# Designing an antibody Fv against a Rhizobium phage tail assembly protein

Target, a phage tail assembly protein from Rhizobium: MTEVVRLTLSKPVTHNEIAYSDLTFREATVGDFMAGDQFKGEISQNVAVLSAISDVPIPAFKKICAADYRRILDATKDILGNA

Starting Fv, numbered sequentially along each chain: VH: QVQLVQSGAEVKKPGSSVKVSCKASGYTFTDYNMHWVRQAPGQGLEWIGYILILGGIAEYNQKFKDKATITADESTNTAYMELSSLRSEDTAVYYCARSTGPFHYWGQGTLVTVSS VL: DIQMTQSPSTLSASVGDRVTITCSASSSTTTVHWYQQKPGKAPKLLIYTISKLLSGVPARFSGSGSGTEFTLTISSLQPDDFATYYCHQTYDGITTFGQGTKVEVK

Computed backbone of the complex, before any changes:
């Protein structure tokens, strides 16, 4: 088991009766990056990969405020390999 | 409105295979991962694996990696789990469950009975 | 993989009792969920992420814990609560269920 990245949202989001505030991002595999390949555009590609490795569904992830999204990108940059 | 409807019960002979389906409705199929869980008679829940629908990549509990194959068909919003080389120990109810972290939505279960 | 061990395996109780079910993880986790299952039915989510109660689940259910020790508590057992309960961890991407705790009539 590799170390995971944990981050608490400053503004929790709710989707389908599930509240998300404390997120955990596991190490990504090539398979996870293939989920991003379904999209054109850096933000959409990143959200797809981050959704896959956090088990936060894409529609929930889309509700995350921009400031928290930037915090997530900074915290996970090594997992995403500067991609 | 979220529904997961599984295929019907199966009776199979040892050594054969079975493919269980899980048809999803009420949501965007590719937005979520689909998991499979089994429960042998009188026993607890046992996680089999999942598929990342969007990327088409499945991951398995080590116990099941030579037994189960998990796939999905986006055009029909249906996930599948195939079990091979069936033995009597594979007799169980098999569930699909949509992941949102916890498993909030479950299929009704599919009983697979393996007997001579 | 994180292993989840529930105790007790079976619990005999009466209506009105306070019931506590414990789940121990083999290593630290923060993503523990609790399910109720009745015979012939799929499991039903009660509590997610240790202590968050799913909408529509009675307030007599609560969850707590941290590190490796987690509990589900039913403050005053009702007839509808006789069932089997499972803990579930999802911390490391490979998910694990506890073996279950059957709560039955004393």

All structures and outcomes here are computed rather than measured, so real binding may differ.

## 1. VH 52 and 57

Q: What happens with VH Leu52Glu and Ile57Tyr, both in CDR-H2?

A: This candidate ranks far lower than the start, which remains the working design. Leu52 rests against target Ala52, and Ile57 against target Gly31 and Met34; with the replacements, the complex cannot be placed reliably. A charge or a bulky ring may suit this nonpolar helical surface poorly, but their effects cannot be separated.

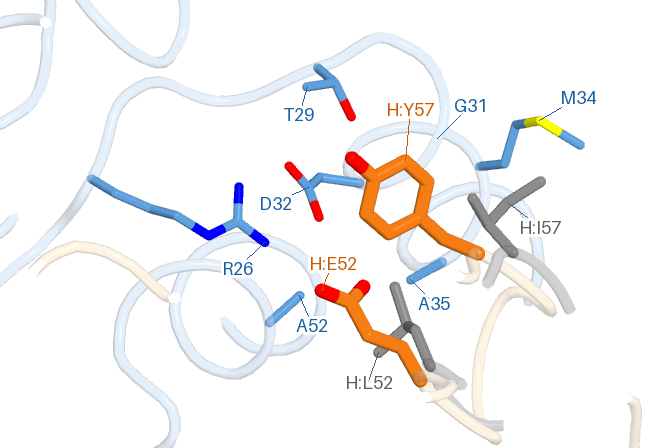
VH Leu52Glu and Ile57Tyr are overlaid on the earlier pose near target Gly31, Met34 and Ala52, with old side chains gray, new ones orange and target residues blue. Only one of the repeated predictions is pictured each time, with dashes for its possible hydrogen bonds; some don't hold up in repeat predictions, and the text doesn't count them.

## 2. VH 104

Q: How does VH His104Gln in CDR-H3 fare?

A: Predicted binding is essentially unchanged, so histidine stays. His104 lies against target Glu17, whereas glutamine hydrogen-bonds to the backbone of target Asn16 and touches Ile18. The exchange appears to be an even one.

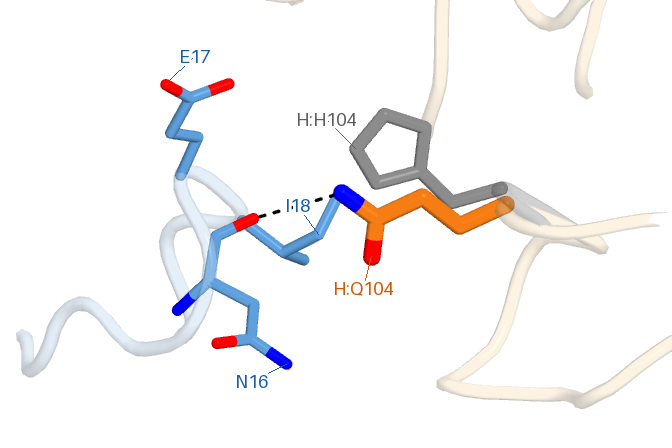
VH His104Gln is shown with target Asn16, Glu17 and Ile18.

## 3. VL 48

Q: What does the framework replacement VL Tyr48Trp do?

A: The modelled interaction gets much weaker, and the replacement is dropped. Tyr48 covers target Ile18 and Ala19 and hydrogen-bonds to the Ala19 backbone. Tryptophan yields no dependable binding arrangement, perhaps because it is larger and lacks the hydroxyl.

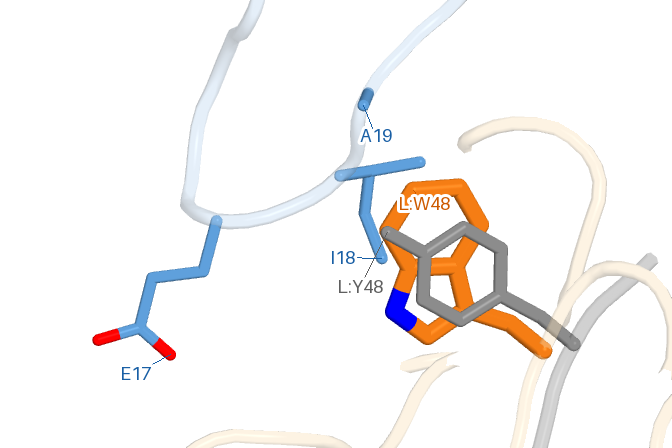
VL Tyr48Trp is shown with target Glu17, Ile18 and Ala19.

## 4. VL 54

Q: And VL Leu54Trp, in CDR-L2?

A: It ranks lower, so leucine stays. Leu54 only grazes target Glu17 and Ile18, yet with tryptophan the position of the Fv becomes uncertain. Such light contacts do not explain the loss, though crowding is possible.

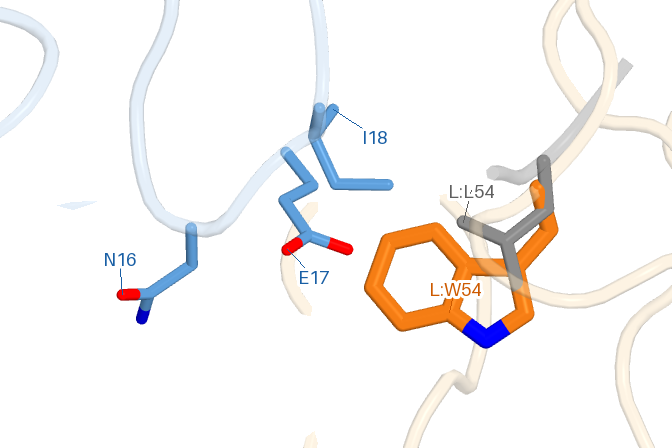
VL Leu54Trp is shown with target Asn16, Glu17 and Ile18.

## 5. VH 100 and VL 95

Q: What comes of pairing VH Thr100Gly in CDR-H3 with VL Thr95Ser in CDR-L3?

A: Predicted binding is greatly improved, and both enter the working design. Glycine keeps threonine's backbone hydrogen bond to target Tyr20, while VH His104 gains contact with target Ile18. Neither residue at VL 95 engages the target consistently. Glycine might let the loop settle more comfortably, but neither replacement is tested alone.

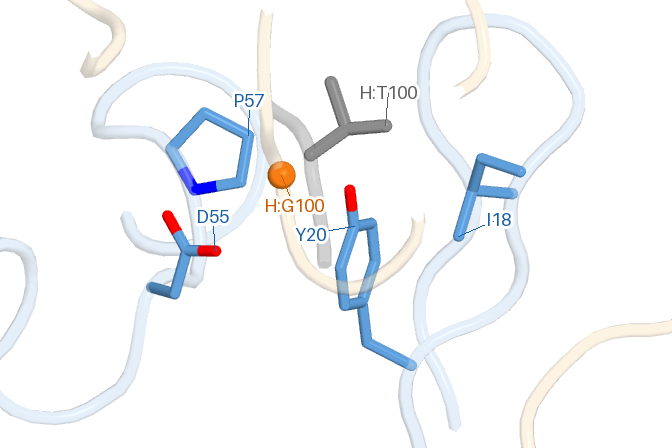
VH Thr100Gly is shown with target Ile18, Tyr20, Asp55 and Pro57.

## 6. VL 91

Q: Where does VL Tyr91Gln in CDR-L3 leave the design?

A: It ranks about level, and tyrosine is retained. The ring lies across target Val4, Arg6 and Thr24, while glutamine hydrogen-bonds to Arg6 instead. This partly polar strand surface seems to accept either kind of contact.

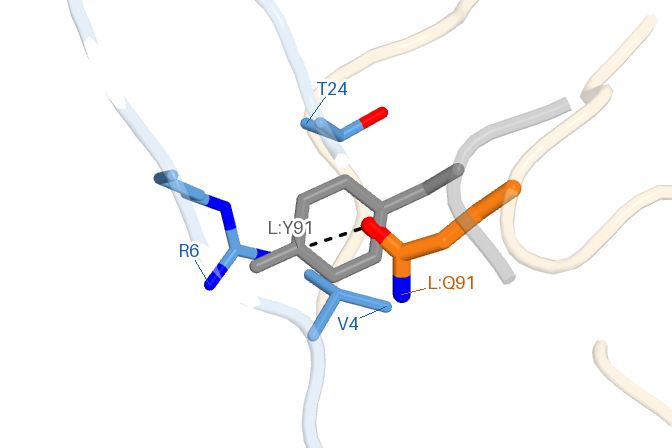
VL Tyr91Gln is shown with target Val4, Arg6 and Thr24.

## 7. VL 30

Q: What is the effect of VL Thr30Phe in CDR-L1?

A: Predicted affinity is higher, and phenylalanine is carried forward. Threonine touches target Arg6, whereas the ring leans on target Asp22. Elsewhere, the VH Gly100 backbone gains a hydrogen bond to target Asp55. VH Arg98 loses its bond to target Asn16, and VH His104 trades its Glu17 bond and Ile18 contact for packing against Glu17. The broader side chain may help, but these shifts blur the cause.

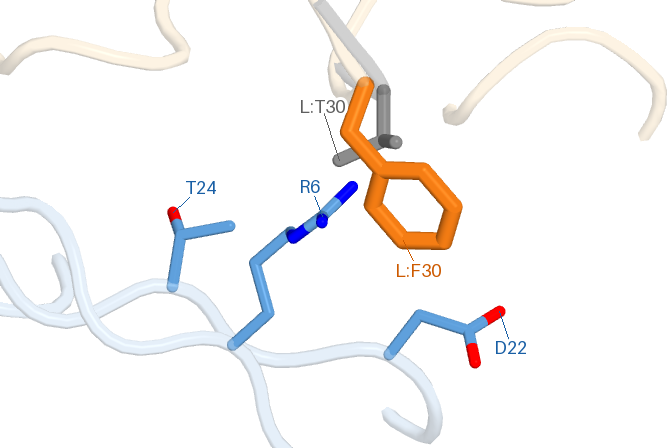
VL Thr30Phe is shown with target Arg6, Asp22 and Thr24.

## 8. VH 101 and VL 55

Q: How do VH Gly101Tyr in CDR-H3 and VL Ser55Arg in CDR-L2 perform together?

A: The pair ranks lower and is set aside. Gly101 uses its backbone to hydrogen-bond with target Asp55. Tyrosine keeps the link between the backbones but loses the other bond, while touching target Tyr20, Leu23 and Val56 and bonding to the Asp22 backbone. At VL 55, both residues merely brush target Glu17. Poorer Asp55 bonding could outweigh the added contacts, although the arginine may also contribute.

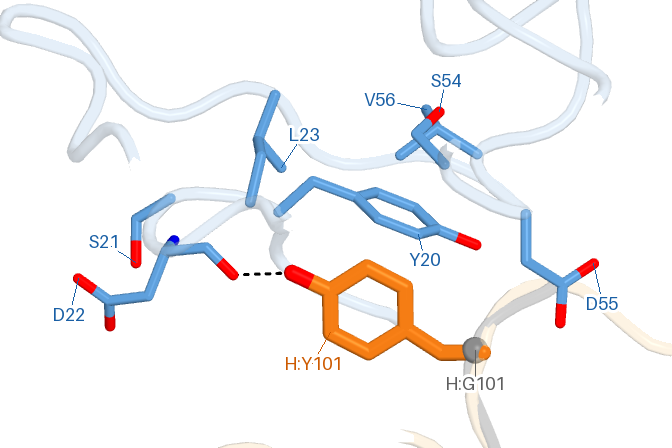
VH Gly101Tyr is shown with target Tyr20, Asp22, Leu23, Asp55 and Val56.

## 9. VH 104

Q: What about VH His104Arg?

A: The modelled interaction holds steady, and the working design stays as it is. Histidine sits against target Glu17, while arginine only skims Glu17 and Ile18 and forms no salt bridge. VL Tyr91 also loses touch with target Arg6. A nearby opposite charge evidently does not guarantee pairing.

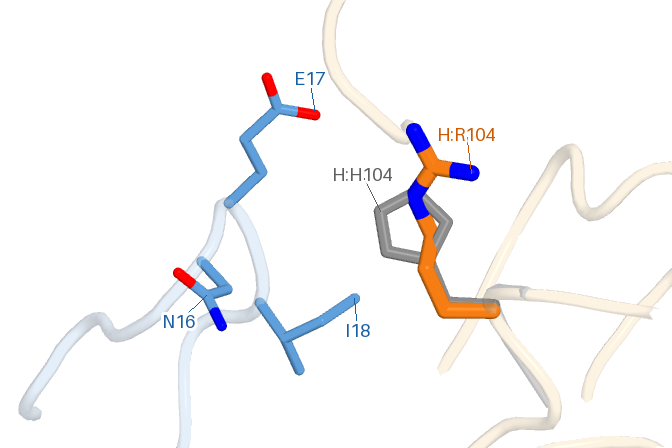
VH His104Arg is shown with target Asn16, Glu17 and Ile18.

## 10. VH 101

Q: How does VH Gly101Gln compare with the working design?

A: Predicted affinity is about the same, so glycine remains. Glutamine preserves this position's backbone bonds to target Asp55, rests against that residue and bonds to the target Ser54 backbone. VH Gly100, however, loses its Asp55 bond, which may cancel the gain. The position can apparently hold a side chain.

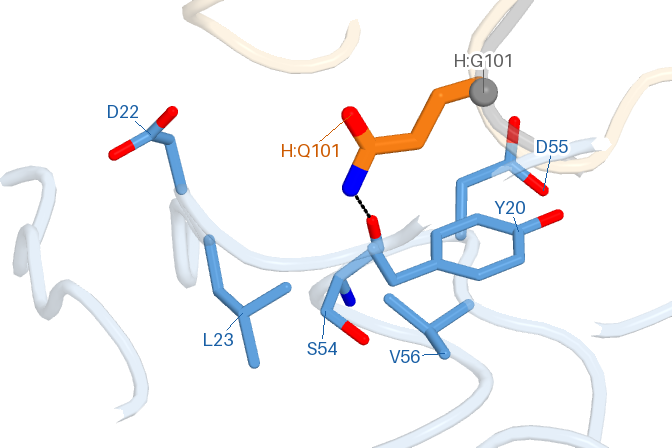
VH Gly101Gln is shown with target Ser54, Asp55 and Val56.

## 11. VL 93

Q: What follows from VL Gly93Trp in CDR-L3?

A: The ranking hardly moves, and the replacement is not kept. Glycine scarcely reaches target Arg26, while tryptophan spreads over Arg26, Ile53 and Ser54. The ring fits, but the contacts do not explain why it brings no benefit.

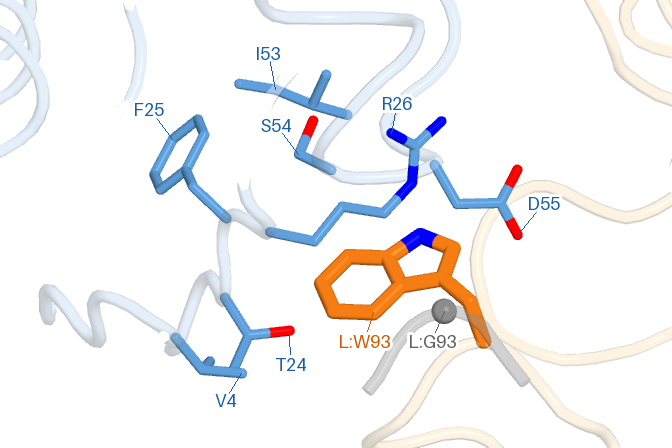
VL Gly93Trp is shown with target Arg26, Ile53 and Ser54.

## 12. VH 55 and 98

Q: What results from VH Gly55Tyr in CDR-H2 with VH Arg98His in CDR-H3?

A: Predicted binding is sharply reduced, and both are discarded. Gly55 just grazes target Ala35, whereas tyrosine presses on Ala35 and Gln38. Either residue at VH 98 has only faint contact with target Asn16. Although VH His104 gains a bond to target Glu17, VH Asn33 and Tyr50 lose theirs to target Asp55 and Arg26, and VH Leu52 leaves target Ala52. The pair seems to unsettle the surrounding interface.

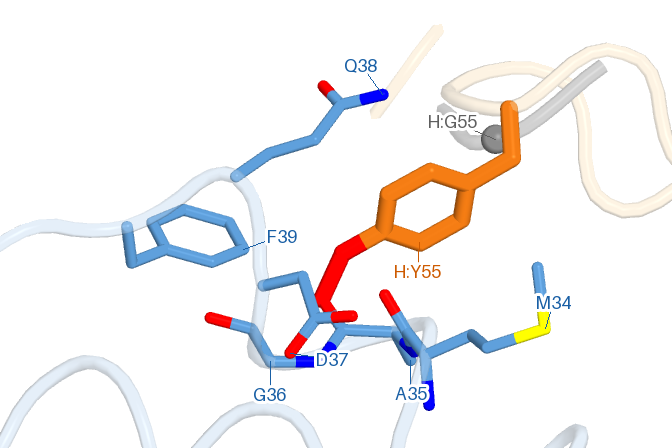
VH Gly55Tyr is shown near target Ala35 and Gln38, with the old binder overlaid on the new pose.

## 13. VH 54

Q: How does VH Leu54Ile in CDR-H2 turn out?

A: Predicted binding is little changed, and leucine stays. Isoleucine keeps the contacts with target Gln38 and Phe39 but gives up Ala35, and VH Asn33 loses its bond to target Asp55. Similar size and nonpolar character probably suffice here.

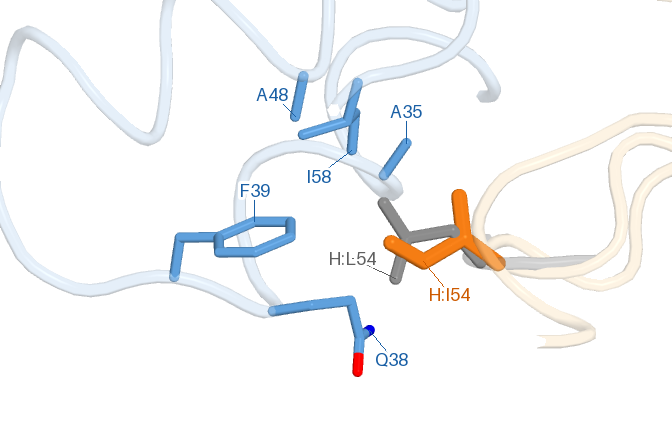
VH Leu54Ile is shown with target Ala35, Gln38 and Phe39.

## 14. VH 52 and 104

Q: What happens when VH Leu52Asp accompanies VH His104Gln?

A: This candidate ranks far lower and goes no further. Leu52 and His104 touch target Ala52 and Glu17 respectively, but the altered Fv finds no trustworthy placement. Since His104Gln alone was neutral in an earlier design, aspartate is the likelier cause. Burying a carboxylate against alanine, near target Asp32, would plausibly be costly.

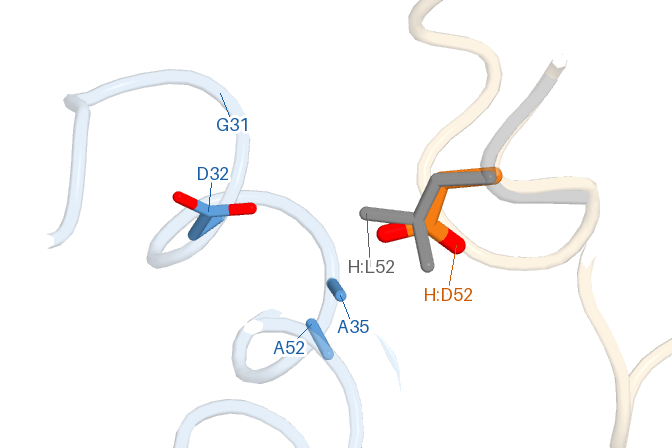
VH Leu52Asp is overlaid on the earlier pose near target Asp32, Ala35 and Ala52.

## 15. VH 33

Q: What does VH Asn33His in CDR-H1 do?

A: The modelled interaction gets stronger, and histidine joins the working design. Asparagine hydrogen-bonds to target Asp55. Histidine instead bonds to the target Ala52 backbone and lies against both Ala52 and Asp55, while VH Leu52 gains contact with target Ala35. A polar ring probably suits this spot because it can bond and fill space at once.

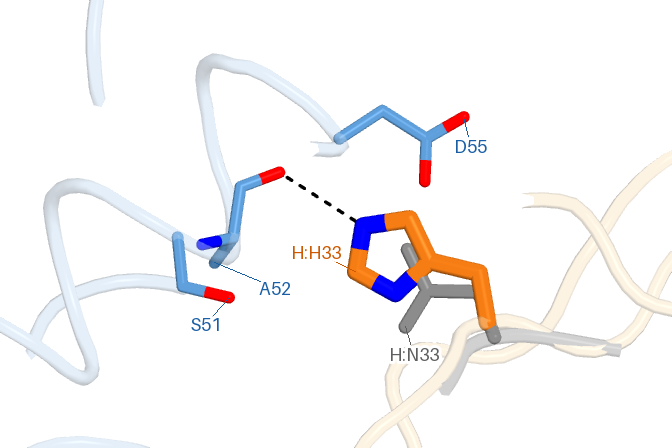
VH Asn33His is shown with target Ser51, Ala52 and Asp55.

## 16. VH 52 and VL 31

Q: How does VH Leu52Phe fare alongside VL Thr31Glu in CDR-L1?

A: Predicted affinity is lower, so neither is adopted. Phenylalanine touches target Ala35 and Ala52, as leucine does. Glutamate forms a salt bridge with target Arg6, where threonine has no lasting contact. VH Asp31 gains packing and a backbone bond with target Ile58, and VH Arg98 bonds to target Asn16, but VH Gly100 loses its bond to target Asp55. The contacts leave the decline largely unexplained, and either replacement could be responsible.

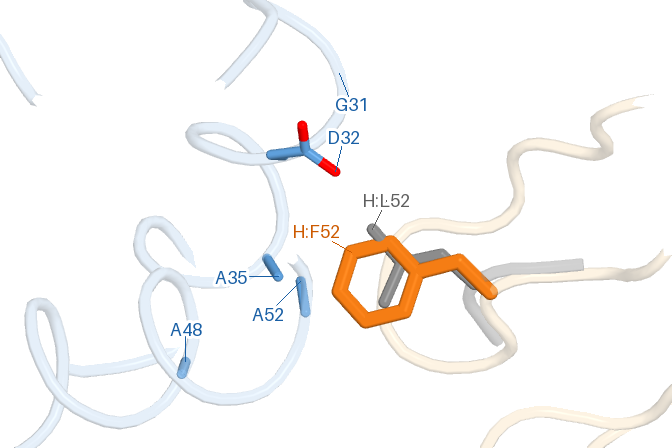
VH Leu52Phe is shown with target Gly31, Ala35 and Ala52.

## The resulting design

The best design is candidate 15, carrying VH Asn33His and Thr100Gly with VL Thr30Phe and Thr95Ser. It ranks far higher than the start, and its interface is predicted with confidence.

Its sequence: VH: QVQLVQSGAEVKKPGSSVKVSCKASGYTFTDYHMHWVRQAPGQGLEWIGYILILGGIAEYNQKFKDKATITADESTNTAYMELSSLRSEDTAVYYCARSGGPFHYWGQGTLVTVSS VL: DIQMTQSPSTLSASVGDRVTITCSASSSTFTVHWYQQKPGKAPKLLIYTISKLLSGVPARFSGSGSGTEFTLTISSLQPDDFATYYCHQTYDGISTFGQGTKVEVK

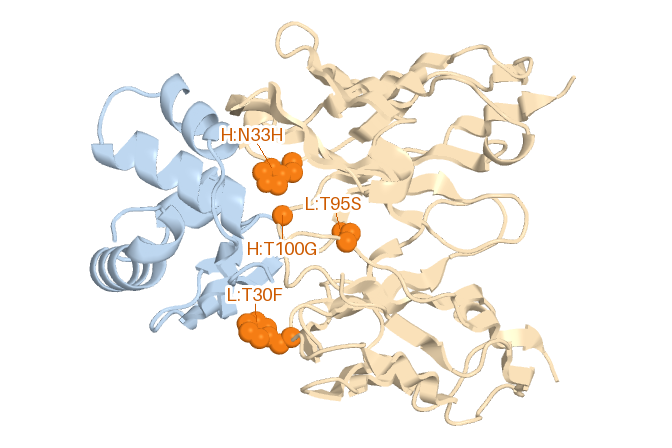
The whole final complex shows the target in pale blue, the binder in pale orange and side chains that differ from the start as orange spheres.

## What this target wants

Around target Asp55, the predictions favor hydrogen bonds from VH Ser99 and the backbones of VH Gly100 and Gly101, with the polar ring of VH His33 alongside. On the helical surface spanning target Gly31, Ala35, Phe39 and Ala52, they favor medium-sized aliphatic side chains at VH 52, 54 and 57.

Tyrosines supply further anchors in the model: VL Tyr48 at target Ile18 and Ala19, VH Tyr32 at His15 and Asn16, and VH Tyr50 at Arg26, though only the first is tested. Phenylalanine is favored at VL 30, where it finally rests on target Arg6. VH 104 and VL 91 are more forgiving.

The predictions argue against tryptophan at VL 48 or 54 and, from paired replacements only, against acidic residues at VH 52 or combining VH Gly55Tyr with Arg98His. They favor preserving this network over adding bulk or charge simply to reach more of the target.